Nanobody substitutions against GreA

The target was transcription elongation factor GreA from the Pseudomonas fluorescens group.

Target sequence: MTTIAITTRGEKRLKEELAHLKTITLPDIAEKLRTYNIESTEYKSIEEQQGFALGRINGIETTLSAASIIDPSKMSYLNRVTFGATVTVENIDTSEVHQYQIVGDVEADLKTGLIPSSSPLSRALIGKMEGDLAIVNSSDGDIELEILKIEYI

Starting nanobody, numbered sequentially rather than by an antibody scheme: QVQLVESGGGLVQAGGSLRLSCAASGFTFSTRAMGWYRQAPGKEREFVAAINWNGRRTYYADSVKGRFTISRDNAKNTVYLQMNSLKPEDTAVYYCAVRYGGFGSGRGLYGYWGQGTQVTVSS

Structure prediction before any mutation:
């Protein structure tokens, strides 16, 4: 079980981040390391930044090598929620309307509505159709969401 | 396992009324949207009406608005189509489906279908 799903947009973002790390971040760190005394506090701080950057590069490369790339714009024939769907929901209790896209865990960003496919919210939405009720179980009680619209964009 | 059984069809004169029923089993009916579709001889199956999980949102094809009413009883796992002011153009086999079809045609947008019930409207 080594294949992970990410969207075409997520792949592009990861490749852009990888290029930035390799062509901007690492060279800048290398120049800074030449500037400070090897025993200084500043040098140790920069070494930690280098370790983080190298770890991130390895993480991105590992992710990209294992990825199954999904293009949601080619899935508009579907009438149910699956990976890559953009789903508009209404909270039954509050009447608030929210839009989420189900994406790979590595590309999730809750602030922009990109929810990880492994999340309880995504699991409750997957398989549903427009007009269905999805129930998200939580320790604070169930959240009831009506599916208003399903898009693949 | 999913089973949908339509009933209530028949022969009626233009201007008359019929009430169709669809009994559902084999799935959790109360959280699923439902729809009615119809197919006239030589034509593609077309959307008639849809209803969301709790019955508060309904949608109708333009050709039936004001004449047909979809409703549901979640305690009885049943969806209904009340058809008033029937016209010969309403003659078709009517199907219920586990499908919220507020976007028009149901072909290629399937859930499970019943066997259908014949409605014939004479002039």
């Amino acid at each position: 079980m080594t294949t992970i799903a990410i969207t075409t947009r997520g792949e592009k973002r990861l490749k852009e981040e990888l290029a930035h790390l390799k062509t901007i971040t690492l060279p800048d760190i290398a120049e800074k390391l030449r500037t400070y005394n090897i025993e200084s506090t500043e040098y140790k701080s920069i070494e930690e930044q280098q370790g983080f950057a190298l770890g991130r590069i390895n993480g991105i490369e590992t992710t990209l090598s294992a990825a199954s790339i999904i293009d949601p714009s080619k899935m508009s024939y579907l009438n149910r929620v699956t990976f890559g769907a953009t789903v508009t929901v209404e909270n039954i209790d509050t009447s608030e309307v929210h839009q989420y896209q189900i994406v790979g865990d590595v590309e999730a960003d809750l602030k922009t509505g990109l929810i990880p496919s492994s999340s309880p919210l995504s699991r409750a939405l997957i398989g549903k159709m427009e007009g269905d009720l999805a129930i998200v179980n939580s320790s604070d009680g169930d959240i009831e969401l009506e599916i208003l619209k399903i898009e693949y964009i | 396992q999913v089973q949908l059984v339509e009933s209530g069809g028949g022969l009626v004169q233009a201007g008359g009324s019929l009430r169709l029923s669809c009994a559902a089993s084999g799935f959790t009916f109360s959280t699923r949207a439902m729809g009615w579709y119809r197919q006239a001889p030589g034509k593609e199956r077309e959307f008639v009406a849809a209803i969301n999980w709790n019955g508060r949102r309904t949608y109708y094809a333009d050709s039936v608005k004001g004449r047909f009413t979809i409703s549901r009883d979640n305690a009885k796992n049943t969806v209904y189509l009340q058809m008033n002011s029937l016209k010969p153009e309403d003659t078709a086999v009517y199907y219920c489906a586990v499908r919220y079809g507020g976007f028009g045609s149901g072909r290629g947008l399937y859930g499970y279908w019943g066997q259908g019930t014949q409605v014939t409207v004479s002039s």

All structures and outcomes here came from computation, with no assay behind them.

Trial 1. With Y100D installed in CDR3, the nanobody was predicted to be about equivalent to the starting design, which remained the baseline. Tyr100 had rested against the target's Glu130, whereas Asp100 lay against the neighbouring Met129. Trading one contact on this target loop for another apparently made little difference.

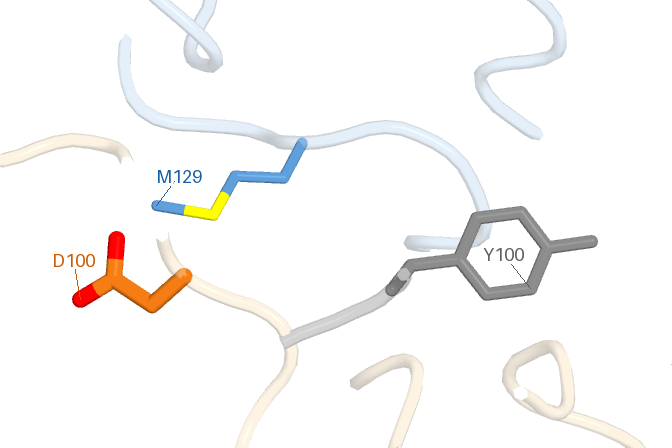
Y100D beside target Met129, with the old binder laid onto the new pose, the old side chain gray, the new one orange and the target blue. Throughout, dashed lines are the polar contacts of just the one model drawn; the text follows the consensus of the predictions, so the two can differ.

Trial 2. The N52D variant's predicted engagement with the target faded sharply. Asn52, in CDR2, had sat against the target's Gly131 and Glu146 and hydrogen-bonded to the latter. The variant could not be placed reliably and was dropped. Aspartate has nearly the same shape, but it probably put a repelling negative charge where Glu146 had found a hydrogen-bond donor.

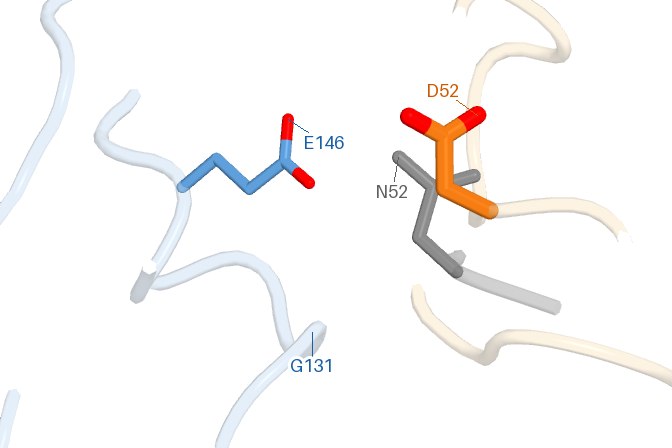
N52D with target Gly131 and Glu146.

Trial 3. The binder with V98F was expected to bind more avidly than the baseline, and it became the new baseline. At this CDR3 position, both valine and phenylalanine only grazed the target's Met129. A larger hydrophobic side chain may suit that methionine, but the contacts did not explain the gain.

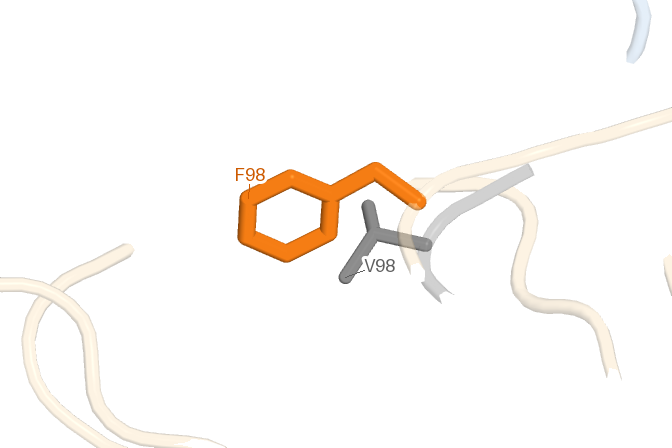
V98F, with no target residue close enough to be drawn.

Trial 4. For the W53Y variant, predicted binding persisted essentially unchanged, so tryptophan stayed in CDR2. Tyrosine preserved the backbone hydrogen bond to the target's Gly131 and the packing against Leu133 and Glu146, but lost contact with Ile92 and Asp132 and the hydrogen bond to Glu146. Two gains may have compensated: binder Arg99 formed a salt bridge with target Glu130, and binder Tyr100 made a backbone hydrogen bond to target Asn79.

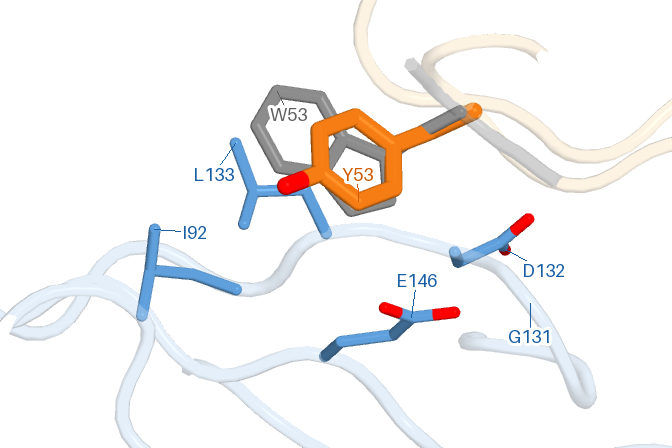
W53Y among target Ile92, Gly131, Asp132, Leu133 and Glu146.

Trial 5. The R32L variant showed reduced binding in the prediction and was not kept. Arg32, in CDR1, had formed a salt bridge with the target's Asp132, which leucine merely brushed. The likely cost was losing that charge pair while leaving a nonpolar side chain beside a carboxylate.

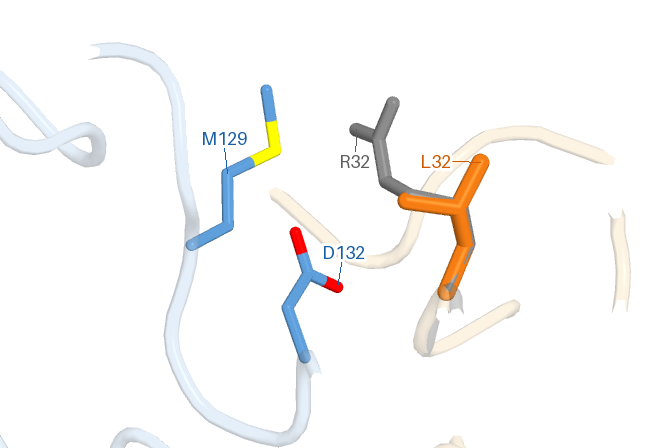
R32L with target Met129 and Asp132.

Trial 6. Carrying R57I, the binder was predicted to attach far less firmly. From CDR2, Arg57 had made salt bridges to both Glu90 and Glu146 on the target's strands. Isoleucine, short and uncharged, could supply neither, which may explain why no dependable binding arrangement emerged. Arginine was retained.

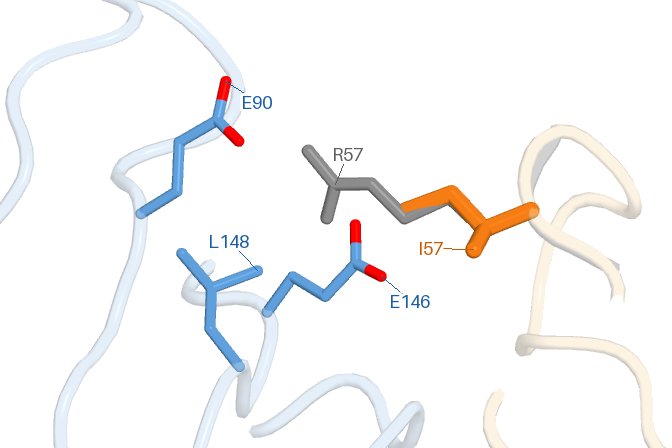
R57I with target Glu90, Glu146 and Leu148.

Trial 7. With R107E installed, the binder proved roughly equivalent in the prediction, and the baseline stood. Arg107, in CDR3, had only skimmed the target's Asn79, and glutamate made no lasting contact. Tolerance of a full charge reversal suggested that this position contributed little to the interface.

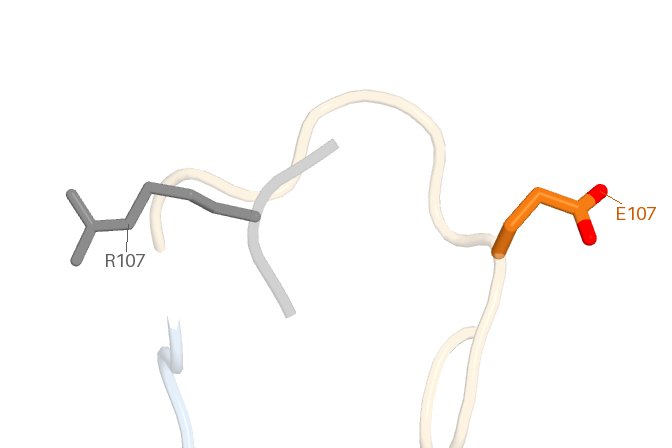
R107E, with the old binder laid onto the new pose and no target residue near enough to draw.

Trial 8. The R57F variant's modelled engagement fell steeply, and the substitution was discarded. Binder Arg57 had paired with the target's Glu90 and Glu146, while the phenylalanine variant gave no trustworthy pose. An aromatic ring served no better than isoleucine, suggesting that this acidic patch called for positive charge rather than hydrophobic bulk.

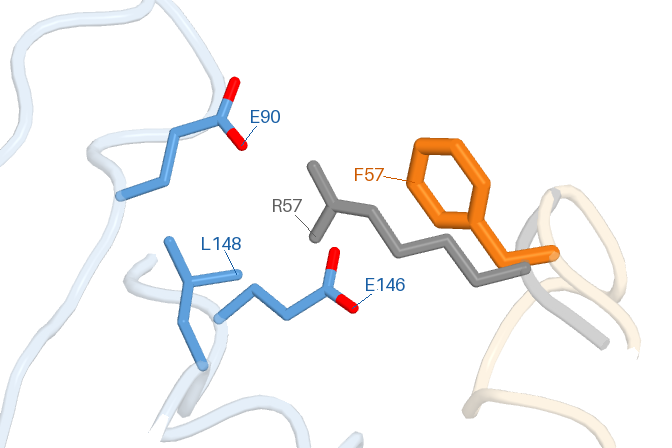
R57F with target Glu90, Glu146 and Leu148.

Trial 9. The binder with Y100L was expected to bind about as avidly as the baseline and did not replace it. In this baseline, Tyr100 had no consistent target contact, and leucine made only a glancing one with the target's Asn79. The aromatic ring therefore seemed dispensable.

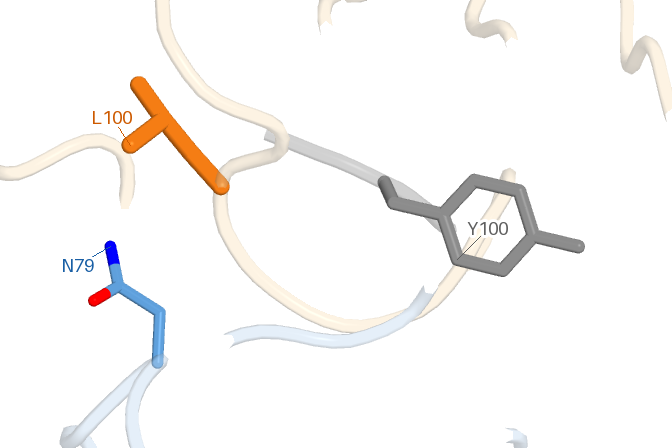
Y100L near target Asn79, with the old binder laid onto the new pose.

Trial 10. For the variant combining N52S and Y100A, predicted binding deteriorated, and neither substitution was kept. Ser52 still lay against the target's Gly131 but lost asparagine's packing and hydrogen bond with Glu146. Ala100 lightly touched target Met129, and binder Arg99 gained a salt bridge to target Glu130 and a hydrogen bond to its backbone. Losing the Glu146 contacts was a plausible cause, though neither substitution was tried alone.

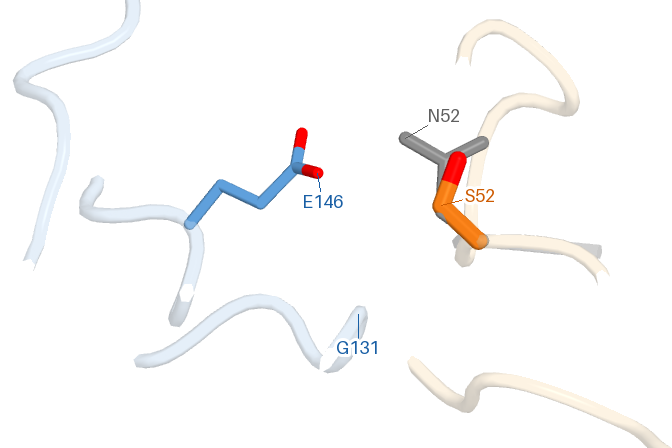
N52S with target Gly131 and Glu146.

Trial 11. The A33P variant showed greatly reduced predicted binding and was set aside. Ala33, in CDR1, had nestled against the target's Gly131 and made a backbone hydrogen bond to Asp132. No reliable complex emerged with proline, which lacks a backbone amide hydrogen and restricts the chain's shape. Either property could have disrupted this close fit.

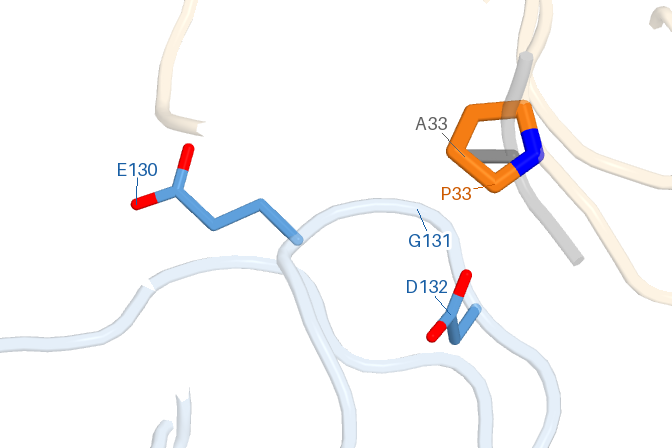
A33P with target Glu130, Gly131 and Asp132.

Trial 12. Carrying W53A, the binder was computed to attach much less firmly, so tryptophan stayed. Trp53 had packed against the target's Ile92, Asp132, Leu133 and Glu146, with hydrogen bonds to Gly131 and Glu146. The alanine variant's placement was uncertain. Since tyrosine had been tolerated, the important loss was probably the broad aromatic surface, which a methyl group cannot replace.

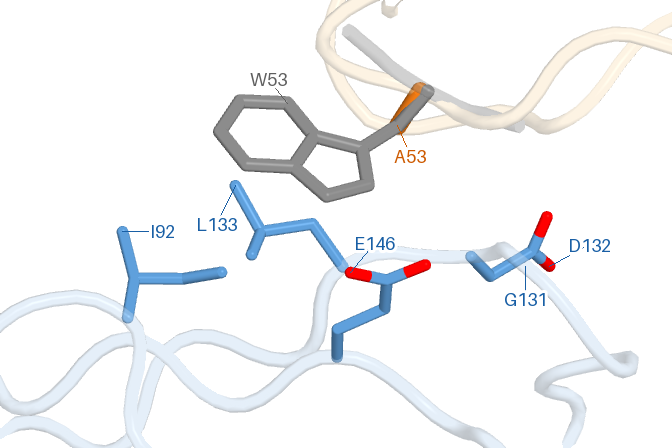
W53A among target Ile92, Gly131, Asp132, Leu133 and Glu146.

Trial 13. With Y100R installed, the nanobody was predicted to be a far inferior binder and was not carried forward. Tyr100 had no stable contact to lose, and the variant could not be positioned with confidence, so contacts offered no direct explanation. Because aspartate and leucine had been tolerated, arginine's length or positive charge may have been unwelcome near the target loop bearing Arg80.

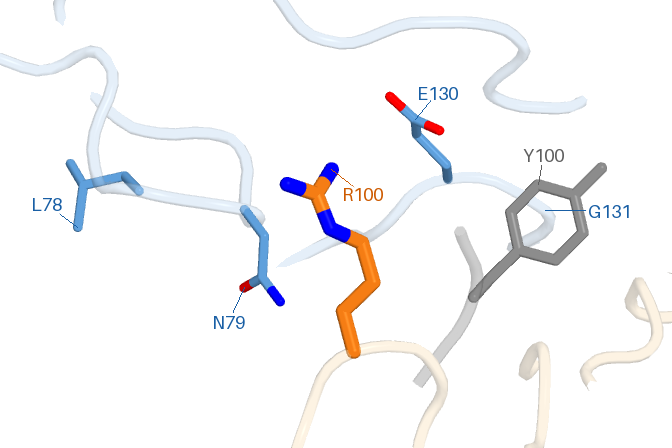
Y100R laid onto the earlier design's pose, with target Leu78, Asn79, Glu130 and Gly131.

Trial 14. The G102L variant's predicted engagement remained about steady, leaving the baseline in place. Gly102, in CDR3, had made no persistent contact, while leucine just reached the target's Glu130. Binder Tyr100 also gained a backbone hydrogen bond to target Asn79, but these additions apparently brought no net benefit.

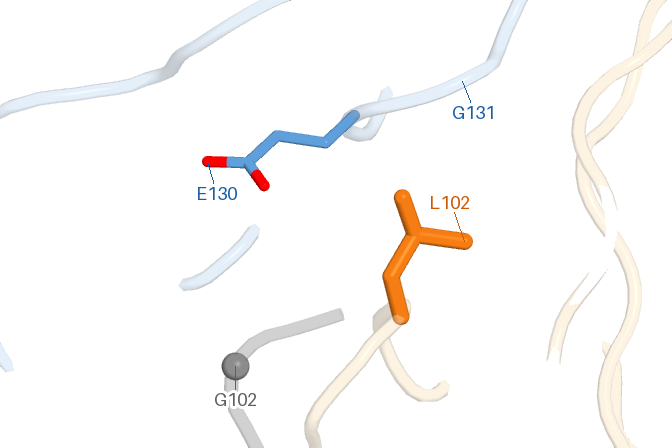
G102L near target Glu130 and Gly131, with the old binder laid onto the new pose.

Trial 15. The binder with F103E and Y110I, both in CDR3, was expected to bind about as avidly as the baseline, and the pair was not adopted. Position 103 had no regular target partner before or after. Ile110 settled against the target's Met129, a hydrophobic contact that tyrosine had lacked, and binder Arg99 gained packing and a salt bridge with target Glu130. Again, extra contacts did not guarantee a better prediction.

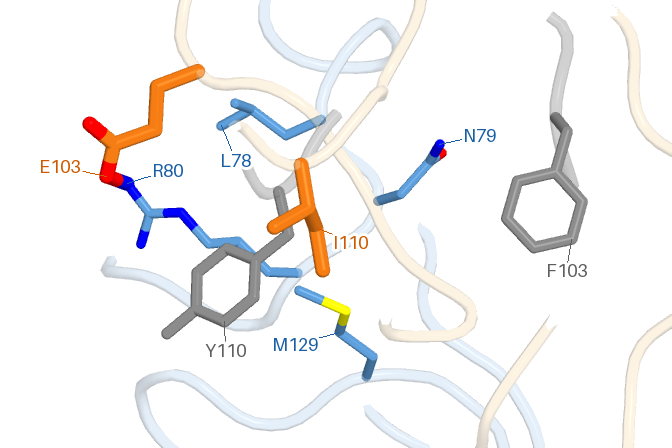
Y110I and F103E with target Leu78, Asn79, Arg80 and Met129.

Trial 16. For the variant combining T31H and Y100D, predicted binding improved, and both substitutions joined the baseline. In CDR1, His31 kept threonine's backbone hydrogen bond and packing with the target's Leu133 and also reached Ile135. Asp100, unlike the disengaged tyrosine, lay against target Asn79 and Met129 and formed a salt bridge with Arg80. Binder Arg99 added packing and a salt bridge with target Glu130. Broader packing and matched charges may both have helped. Y100D alone had been neutral, but that was before V98F, so the credit could not be assigned.

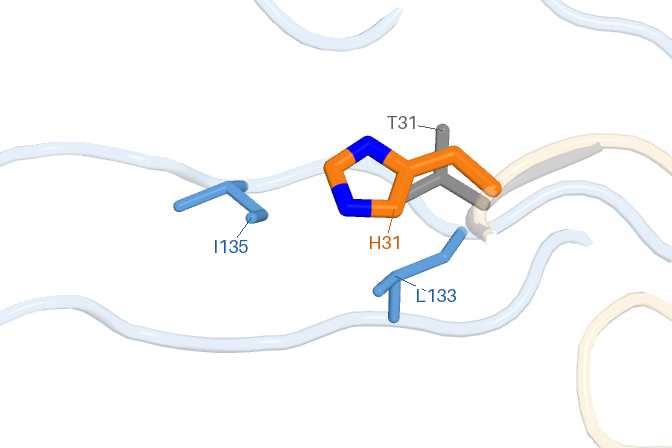
T31H with target Leu133 and Ile135.

Trial 17. The W53Y variant of this new baseline showed essentially unchanged predicted binding, and tryptophan was retained. Tyrosine now matched its packing against the target's Ile92, Asp132, Leu133 and Glu146, as well as its backbone hydrogen bond to Gly131. Only the hydrogen bond to Glu146 disappeared, suggesting that it mattered less than the aromatic packing.

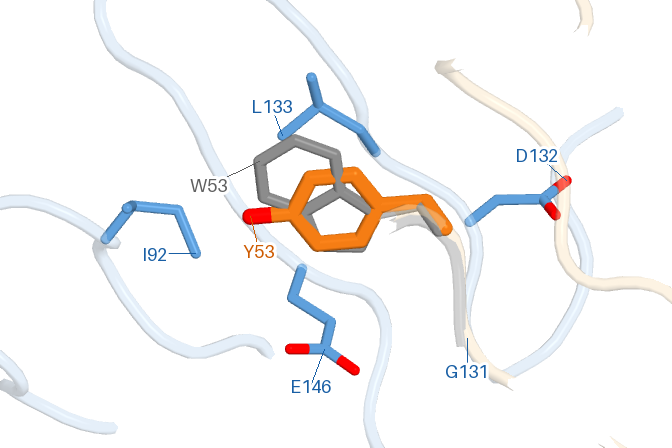
W53Y with target Ile92, Gly131, Asp132, Leu133 and Glu146.

Trial 18. Carrying R32T, the binder was predicted to attach more firmly, and the substitution was kept. Arg32 had still packed against and salt-bridged the target's Asp132, but now also sat near the positive charge of target Arg80. Threonine only grazed target Met129 and Asp132, so relief from repulsion may have outweighed the lost bridge. That repulsion had not been evident when R32L fared worse, and threonine is also smaller and more polar than leucine. Either difference could account for the contrast.

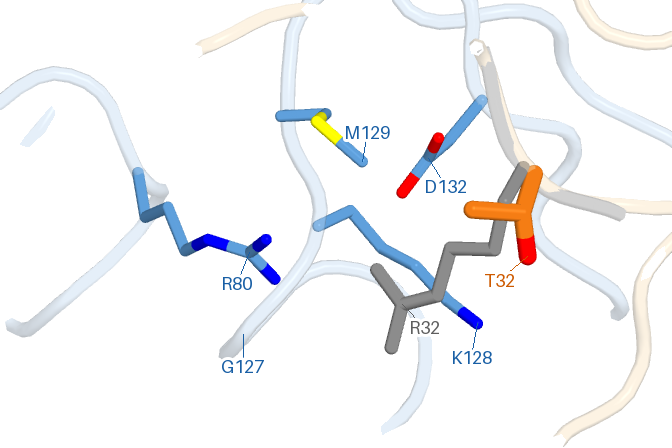
R32T with target Arg80, Gly127, Lys128, Met129 and Asp132.

The best design overall carried T31H, R32T, V98F and Y100D. It was predicted to bind far better than the starting nanobody, with a confidently modelled interface.

Final sequence: QVQLVESGGGLVQAGGSLRLSCAASGFTFSHTAMGWYRQAPGKEREFVAAINWNGRRTYYADSVKGRFTISRDNAKNTVYLQMNSLKPEDTAVYYCAFRDGGFGSGRGLYGYWGQGTQVTVSS

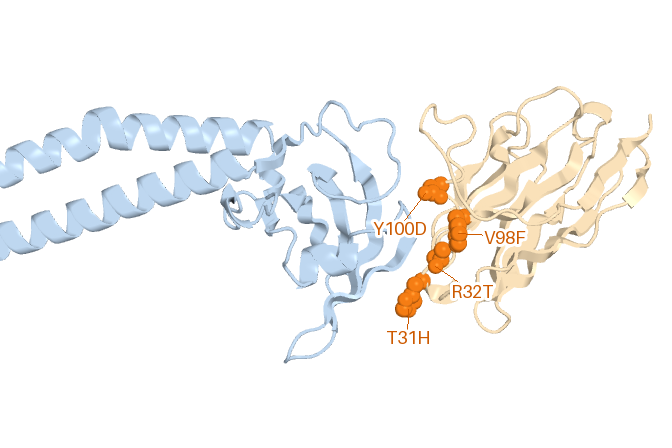
The whole final complex, with the target pale blue, the binder pale orange and side chains that differ from the start as orange spheres.

The predictions favored a binder that fitted closely along the target's Gly131 to Leu133 strand, held by backbone hydrogen bonds from binder positions 31, 33 and 53. That core was best served by a small alanine at 33, a hydrogen-bonding asparagine at 52 and an aromatic tryptophan or tyrosine at 53, with a positive arginine at 57 facing target Glu90 and Glu146.

Around the core, they favored phenylalanine at binder position 98, which packed against target Met129 in the final complex. Histidine at 31, reaching target Ile135, was favored together with aspartate at 100, paired with target Arg80, while binder Arg99 met target Glu130. With those in place, a small, neutral, polar threonine was preferred at 32.

The substitutions to avoid, by these predictions, were proline at 33, aspartate at 52, alanine at 53, hydrophobic residues at 57 and arginine at 100. Leucine at 32 also fared worse on the baseline where it was tried, and serine at 52 remained suspect. The changes tried at binder positions 102, 103, 107 and 110 made little difference.